Side-chain changes in a nanobody modelled against a Duganella DUF4844 protein

The target was a DUF4844 domain-containing protein from Duganella, possibly a single domain of it. The site comprised helical surface and an adjoining loop. All structures and binding outcomes here were computed, and none was measured.

Target sequence: MNYDPLVEVIDAPIEIDESTVTKLHILKMVEKFGSLPGENTAEEKQRLSTVLNDLLGRLIDGVQANPSKLWVLAEFQRSLCLVENEDTEGREHFGAELESIMDVLRIESSDGLLAAYLGGI

Starting nanobody: QVQLQESGGGLVQAGGSLRLSCAASGNTISLYAMGWYRQAPGKEREFVAGIDSSGTFYADSVKGRFTISRDNAKNTVYLQMNSLKPEDTAVYYCAALDDDTSLKYWGQGTQVTVSS

This is the structural model for those sequences.
Amino acid sequence: MNYDPLVEVIDAPIEIDESTVTKLHILKMVEKFGSLPGENTAEEKQRLSTVLNDLLGRLIDGVQANPSKLWVLAEFQRSLCLVENEDTEGREHFGAELESIMDVLRIESSDGLLAAYLGGI
Amino acid sequence: QVQLQESGGGLVQAGGSLRLSCAASGNTISLYAMGWYRQAPGKEREFVAGIDSSGTFYADSVKGRFTISRDNAKNTVYLQMNSLKPEDTAVYYCAALDDDTSLKYWGQGTQVTVSS
């Protein structure tokens, strides 16, 4: 039987207003992964930024109609699957960016979802 | 590909105003989320203001003082900066974000210096 970390998420309503959606738009525009180390970091930053901005687009399009922690974390899971095989630095920095999204949405905990894909962050 | 050229920077006293312009060529600005960013010495480049088809967006540090706008006929984005503070001193960059690819296209920057 395959384990799905999403089953451990405790759903809760989230409060979404125009300020929330505006902050998600700002997150799409800010520079991301600024501290990511290594050679060819521009390519790594672009790859990770593409995954993150696609997630932000899906949240912008859908969160007002789906103001639910579970719905949001299900959208996170789609993106986490794309980055779970990145190296340790890439995964850590992606996790930090997801925590910024959680802060905008006032989600206090991913109930273990991030740790399951990113290795304990 | 879009090319961007900023202008309008300079030296201004605290409390003063400047208007930055970002002239675009090679593609129409309406295809992008257009933004202004700034980089102060020793700091990372930070988002200042953005504009797209859904509206305008501002960093908290500039809300109420800066206004982003665009003129599609001139293919130009503007940043009106009022009530300038020494903390606003930075090189200001215009950027176009392609939503489909997440690529940003950057201008060369224009220096803004706010003296006390």

Numbering is sequential along each chain, without an antibody scheme. Initially, the binder's CDR1, CDR2 and framework met the target between Thr22 and Glu31, while CDR3 also reached target Gln46, Thr50 and Asn53. Each round mutated the baseline, the best design so far. Mutated residues always belong to the binder, and their contact partners to the target.

1. The first round put leucine in place of Met34, arginine in place of Ser54, alanine in place of Tyr58 and phenylalanine in place of Lys104. Met34, Ser54 and Tyr58 had grazed target Met29, His25 and Ile26, respectively; Lys104 had hydrogen-bonded to the Met29 backbone and paired with Glu31. If these mutations were made, the model predicted, binding would be compromised. Phe104 covered target Met29, Val30 and Glu31, and Arg54 formed a salt bridge with Asp61, but some framework packing was lost. No single cause stood out.

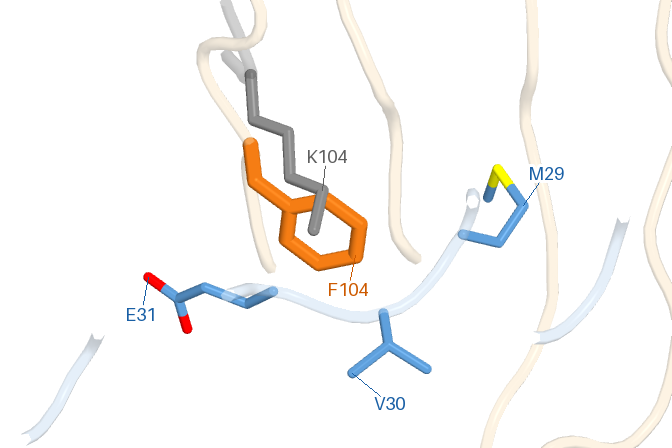
Phenylalanine in place of Lys104 beside target Met29, Val30 and Glu31, with the old side chain gray, the new one orange and target residues blue. Each close-up shows one of several predicted models, with close polar atoms joined by dashes; the text follows the consensus of the predictions, so the two can differ.

2. Asparagine went in place of Ala33, which had rested on target Met29, and methionine in place of Lys104, the partner of Glu31. The change increased predicted affinity, and the variant became the baseline. Asn33 still lay against Met29, while Met104 only brushed Met29 and Glu31. The lysine's salt bridge was apparently dispensable, although the contacts did not explain the gain.

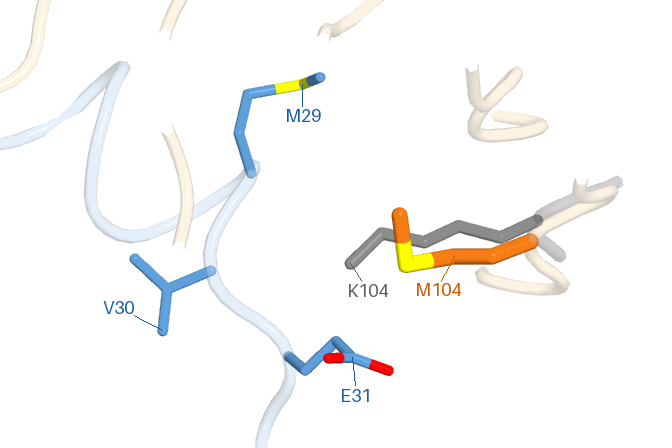
Methionine in place of Lys104, with target Met29, Val30 and Glu31.

3. Isoleucine was tried in place of Phe57, and leucine in place of both Tyr58 and Ser102. Phe57 had covered target Thr22, His25 and Ile26, Tyr58 had skimmed Ile26, and Ser102 had met Ser49 and Thr50 and hydrogen-bonded to Asn53. In prediction, the variant looked like a far worse binder than the baseline. No reliable complex emerged, perhaps because CDR2 lost a broad ring while CDR3 gained bulk against a polar surface.

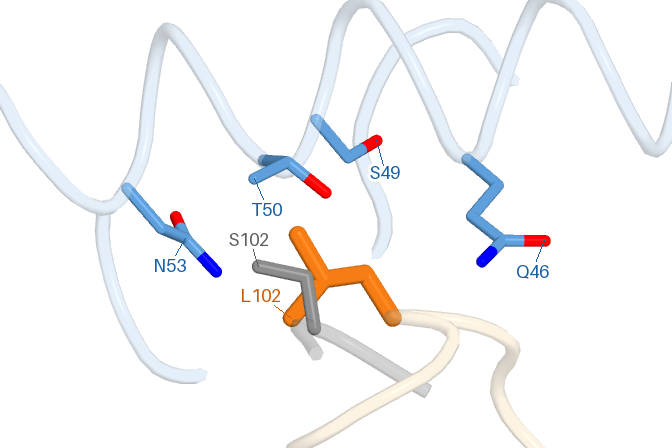
Leucine in place of Ser102, with target Gln46, Ser49, Thr50 and Asn53.

4. This round placed leucine at Met34, proline at Thr56, serine at Tyr58 and phenylalanine at Met104. Thr56 had made no steady contact, and the others only faint ones, with target Met29, Ile26 or Glu31. Compared with the baseline, the set produced tighter modelled binding and was carried forward. Phe104 spread over target Met29, Val30 and Glu31, while binder Phe57 gained Met29 and Leu97 gained Lys28. Broader nonpolar packing plausibly helped. Since round 1 also included Leu34 and Phe104, the accompanying residues evidently mattered.

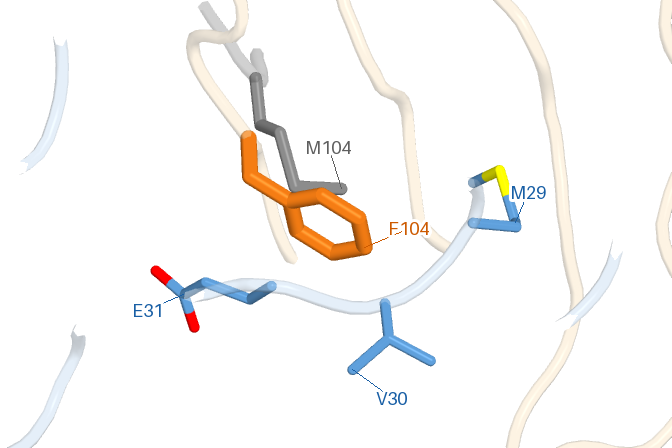
Phenylalanine in place of Met104, with target Met29, Val30 and Glu31.

5. Arginine went in place of both Leu34, at the fringe of target Met29, and Ser58, at the fringe of Thr22 and Ile26. The computed result: essentially no change in binding, and the baseline stayed. Both arginines remained marginal contacts, which probably explained why their size and charge were tolerated.

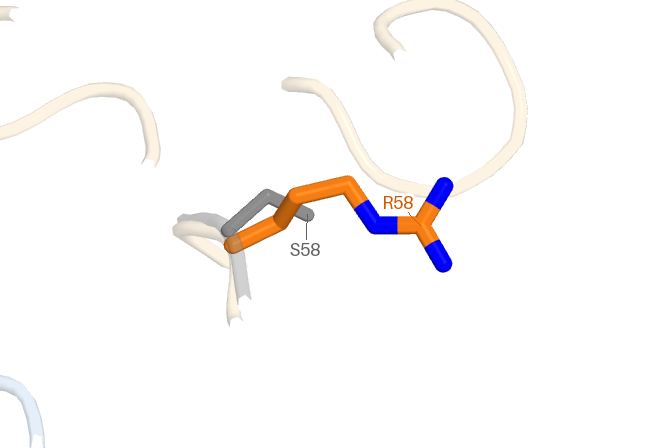
Arginine in place of Ser58, with no target residue close enough to be drawn.

6. Asparagine was put in place of Ser54, lysine in place of Phe57 and serine in place of Leu97. Ser54 had grazed target His25, Phe57 had covered His25, Ile26 and Met29, and Leu97 had pressed against Lys28 and Met29. The model suggested these mutations may render the binder far less potent at binding. The pose shifted, and none of the new residues held a steady contact. Stripping hydrophobic cover from around Met29 was a likely cause.

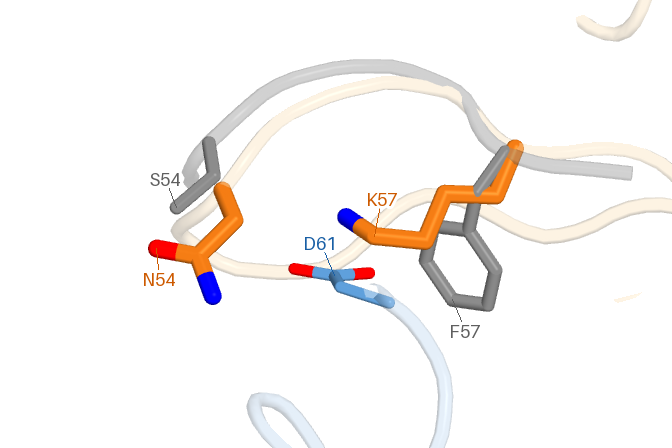
Lysine in place of Phe57 and asparagine in place of Ser54, with target Asp61 and the old binder laid onto the new pose.

7. Lysine went in place of Leu103, which had leaned on target Gln46, and valine in place of Phe104, which had spanned Met29 to Glu31. With both mutations, predicted binding would probably be severely compromised. The model found no dependable arrangement. Valine may have been too short to cover the loop, and the added charge may also have hurt.

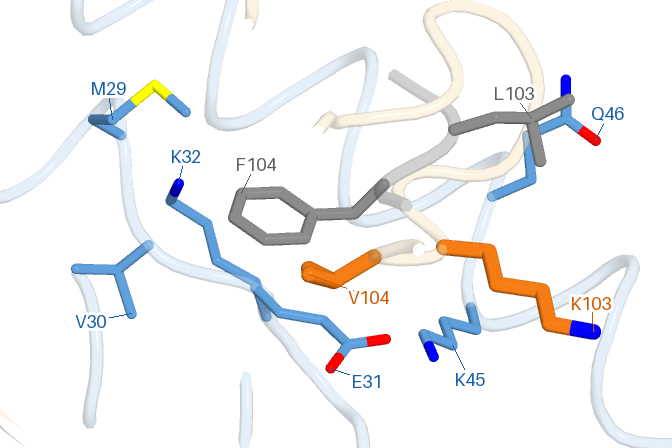
Valine in place of Phe104 and lysine in place of Leu103, overlaid on the earlier pose near target Met29 to Lys32, Lys45 and Gln46.

8. The next variant had glutamine in place of Leu34, arginine in place of Ser58, glycine in place of Leu97 and asparagine in place of Phe104. Leu34 and Ser58 had been peripheral, whereas Leu97 and Phe104 together had covered target Lys28 to Glu31. The change sharply decreased computed affinity. No credible pose remained. Round 5 had tolerated arginine at 34 and 58, so the lost CDR3 packing was the likelier cause.

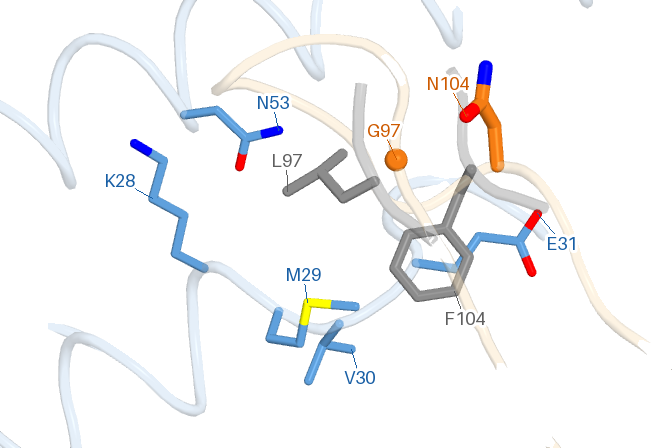
Asparagine in place of Phe104 and glycine in place of Leu97, overlaid on the earlier pose near target Lys28 to Glu31 and Asn53.

9. Phenylalanine went in place of Asn33, which had brushed target Lys28 and Met29, and tryptophan in place of Phe104, on Met29 to Glu31. The variant looked like a much worse predicted binder. Trp104 kept the loop contacts and Phe33 settled on Met29, but binder Leu97 lost Lys28 and Met29, and Phe57 lost Ile26. The added bulk may have crowded out existing packing.

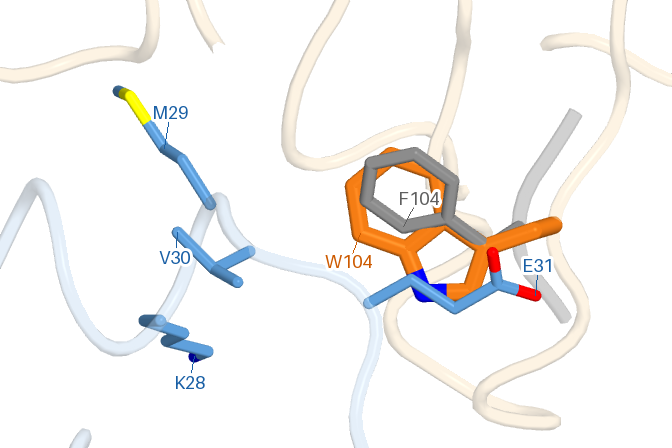
Tryptophan in place of Phe104, with target Lys28 to Glu31.

10. Threonine was tried in place of Ser54, alanine in place of Ser102 and histidine in place of Phe104. Ser54 had skimmed target His25, Ser102 had hydrogen-bonded to Asn53 and the Ser49 backbone, and Phe104 had covered Met29 to Glu31. These produced roughly equivalent modelled binding and were not kept. Thr54 met His25, Ala102 retained Ser49 and Thr50 without hydrogen bonds, and His104 bonded to the Met29 backbone while touching Glu31. Gains may have offset losses.

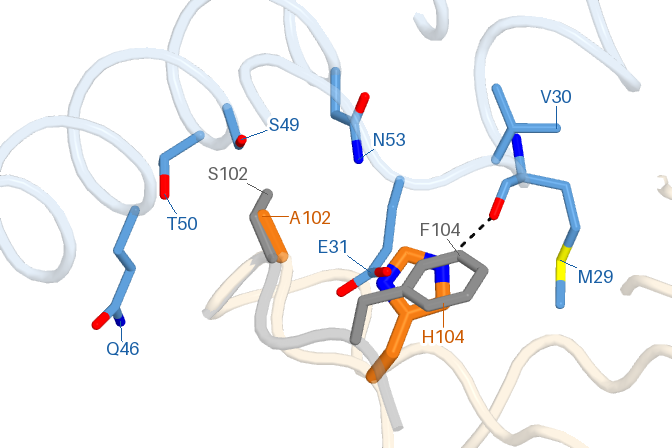
Alanine in place of Ser102 and histidine in place of Phe104, with target Met29 to Glu31, Gln46, Ser49, Thr50 and Asn53.

11. This round placed tyrosine at Phe57, glutamine at Thr101, glycine at Ser102 and isoleucine at Phe104. The phenylalanines had flanked target Met29, Thr101 had bonded through its backbone to Gln46 and Thr50, and Ser102 had bonded to Ser49 and Asn53. The prediction: a far worse binder. The nanobody docked differently, with Tyr57 on target Lys28 and Met29, Ile104 on Thr22, Lys23 and Ile26, and positions 101 and 102 disengaged. Altering several anchors at once probably undermined the original fit.

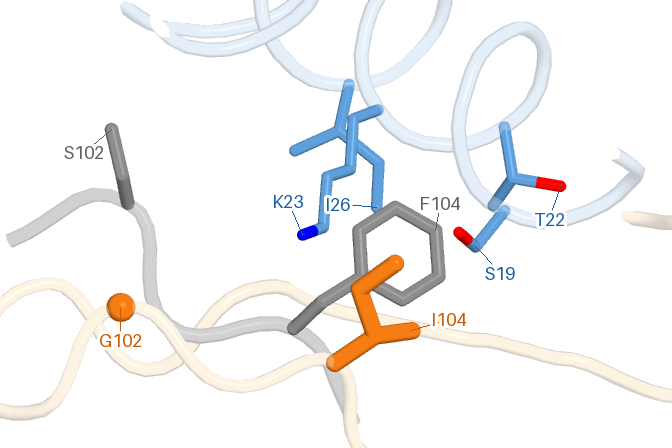
Isoleucine in place of Phe104 and glycine in place of Ser102, with target Ser19, Thr22, Lys23 and Ile26 and the old binder laid onto the new pose.

12. Leucine went in place of both Asp52 and Ala95, and tyrosine in place of Phe104. Asp52 had hydrogen-bonded to target His25, Ala95 had grazed Met29, and Phe104 had lain along Met29 to Glu31. By computation, the set may render the binder less potent at binding. Leu52 met His25 without a hydrogen bond, and Leu95 pressed on Met29. Tyr104 added hydrogen bonds to Lys32, Asn53 and the Lys28 and Val30 backbones, which perhaps failed to repay the lost His25 bond or the cost of burying a hydroxyl.

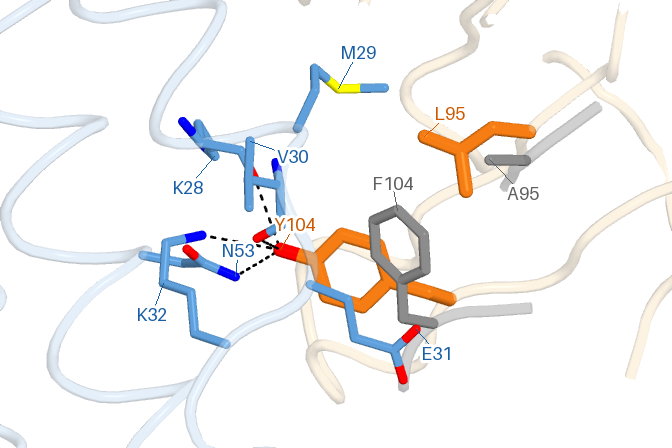
Tyrosine in place of Phe104 and leucine in place of Ala95, with target Lys28 to Lys32 and Asn53.

13. Phenylalanine was put in place of both Leu34 and Leu97, and tryptophan in place of Phe104. All had bordered target Met29, Leu34 only faintly. With these mutations, binding would be expected to remain about the same, so the baseline stood. Phe97 lay against Met29 and Asn53, and Trp104 preserved the loop contacts. Tryptophan could apparently fit here, casting suspicion on Phe33, or its pairing with Trp104, in round 9.

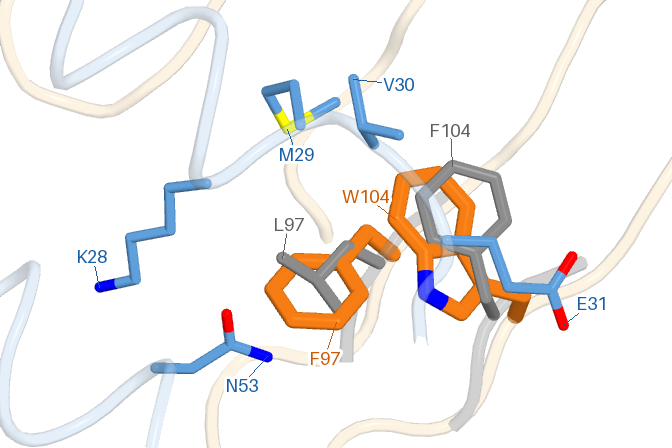
Tryptophan in place of Phe104 and phenylalanine in place of Leu97, with target Lys28 to Glu31 and Asn53.

14. Leucine went in place of Ser54, tyrosine in place of Phe57 and arginine in place of Ser102. Ser54 had brushed target His25, Phe57 had covered His25, Ile26 and Met29, and Ser102 had sat against Ser49, Thr50 and Asn53. The change greatly decreased predicted affinity. The complex could not be placed with confidence. A hydroxyl may have suited the Ile26 and Met29 patch poorly, or arginine may have been too large at 102.

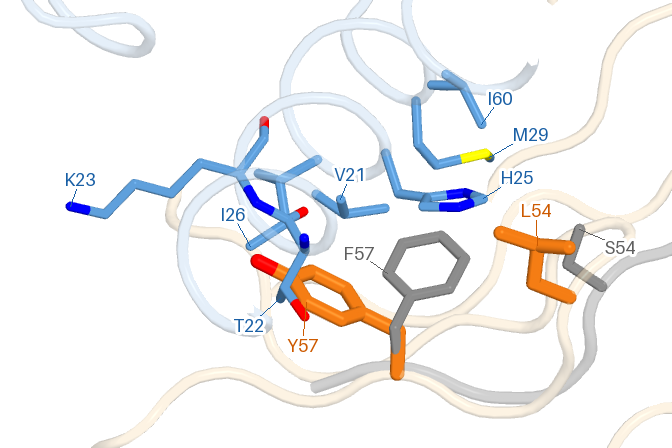
Tyrosine in place of Phe57 and leucine in place of Ser54, overlaid on the earlier pose near target residues including His25, Ile26, Met29 and Ile60.

15. Isoleucine was tried in place of Asp52, phenylalanine in place of Ala96 and leucine in place of Phe104. Asp52 had bonded to target His25, Ala96 had skimmed Met29, and Phe104 had spanned Met29 to Glu31. The variant looked like a far worse binder in the model. Ile52 met His25 without bonding, Phe96 found no steady partner, and Leu104 reached only Glu31. Reduced loop coverage and lost hydrogen bonds, including that from binder Ser102 to target Asn53, probably contributed.

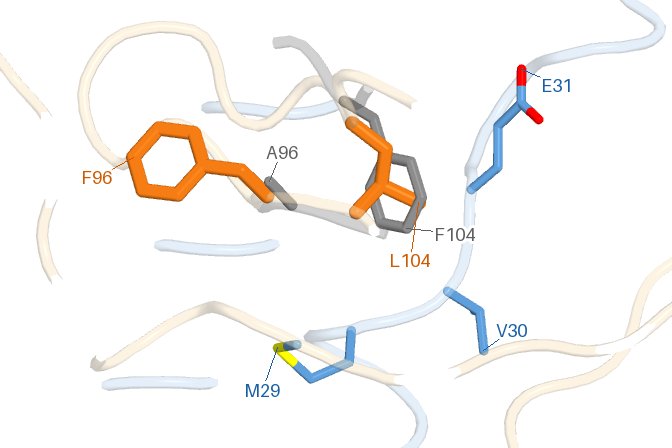
Leucine in place of Phe104 and phenylalanine in place of Ala96, with target Met29, Val30 and Glu31.

16. Proline went in place of Phe57, which had covered target His25, Ile26 and Met29, and valine in place of Leu103, which had touched Gln46. Against the baseline, the pair produced much looser predicted binding. No trustworthy pose formed. Both replacements shortened a packing side chain, and proline may also have distorted CDR2.

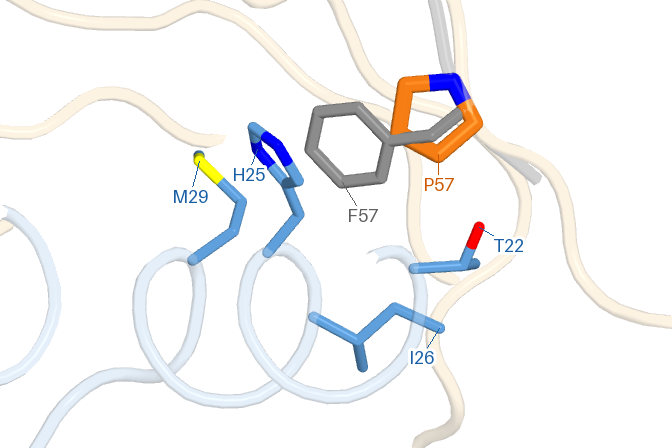
Proline in place of Phe57, overlaid on the earlier pose near target Thr22, His25, Ile26 and Met29.

17. Aspartate was put in place of Asn33, serine in place of Asp99, and tryptophan in place of both Phe57 and Phe104. Asn33 had grazed target Lys28 and Met29, Asp99 had formed a salt bridge with Lys28, and the phenylalanines had flanked Met29. The modelled result: a far worse binder. Asp33 took over the salt bridge and Trp104 kept the loop contacts, but Trp57 held only His25. Uncovering Ile26 and Met29 there may have been costly, and the relocated charge may have been a poor substitute.

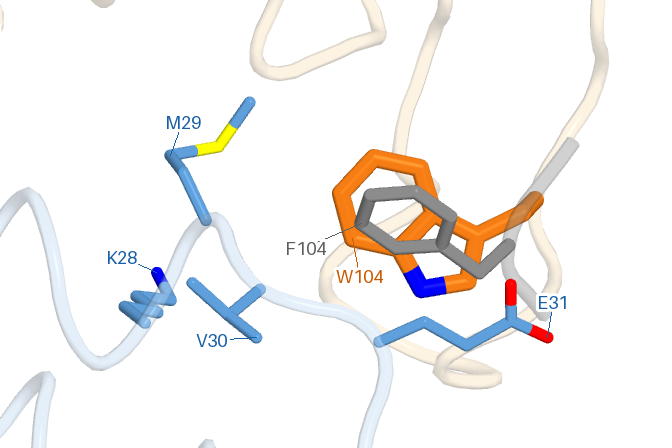
Tryptophan in place of Phe104, with target Lys28 to Glu31.

18. Proline went in place of Thr28, methionine in place of Leu97 and threonine in place of Asp100. Only Leu97 had made steady contacts, with target Lys28 and Met29. The prediction was that these mutations may render the binder more potent at binding, and they were kept. Met97 held the same partners, Thr100 brushed target Thr50, Pro28 made no steady contact, and binder Asn33 regained Met29. A suppler side chain at 97 or a stiffer CDR1 could have helped, but neither was isolated.

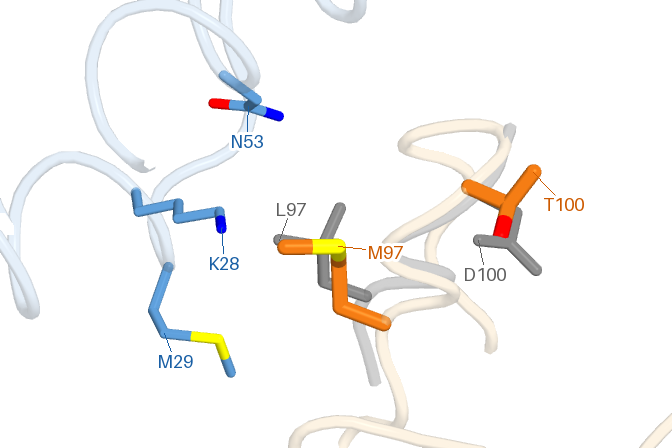
Methionine in place of Leu97 and threonine in place of Asp100, with target Lys28, Met29 and Asn53.

The round 18 design was the best overall, with a confidently modelled interface and far better predicted binding than the start. It carried Pro28, Asn33, Leu34, Pro56, Ser58, Met97, Thr100 and Phe104.

Final nanobody: QVQLQESGGGLVQAGGSLRLSCAASGNPISLYNLGWYRQAPGKEREFVAGIDSSGPFSADSVKGRFTISRDNAKNTVYLQMNSLKPEDTAVYYCAAMDDTTSLFYWGQGTQVTVSS

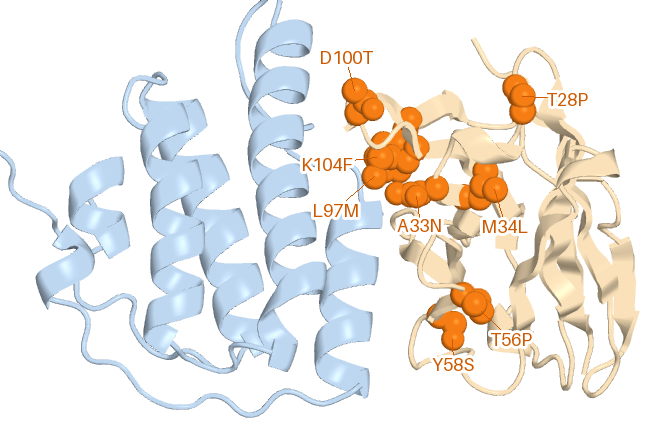
The final complex, with the target pale blue, the binder pale orange and side chains that differ from the start as orange spheres.

Although mutations always came in groups, the predictions favored enclosing target Met29 with binder Phe47, Phe57, Met97 and Phe104, with Asn33 alongside and Tyr37 bonded to its backbone. Position 97 suited a sizeable hydrophobic residue. Position 104 suited a flat ring over the target's Met29 to Glu31 loop, preferably phenylalanine, with histidine or tryptophan tolerated in some combinations. Around this core, the favored designs kept binder Asp52 on target His25, Asp99 on Lys28, Leu103 on Gln46, the Thr101 backbone on Thr50, and a small residue at 102 beside Ser49. Positions 34 and 58 were permissive.

The predictions disfavored every variant that replaced Phe57, Leu103 or Asp52, put serine or glycine at 97, or put a branched aliphatic residue or asparagine at 104. Bulk at 33 or 102 also appeared only in poorer designs. Overall, they favored snug nonpolar packing around target Met29 over added salt bridges or hydrogen bonds.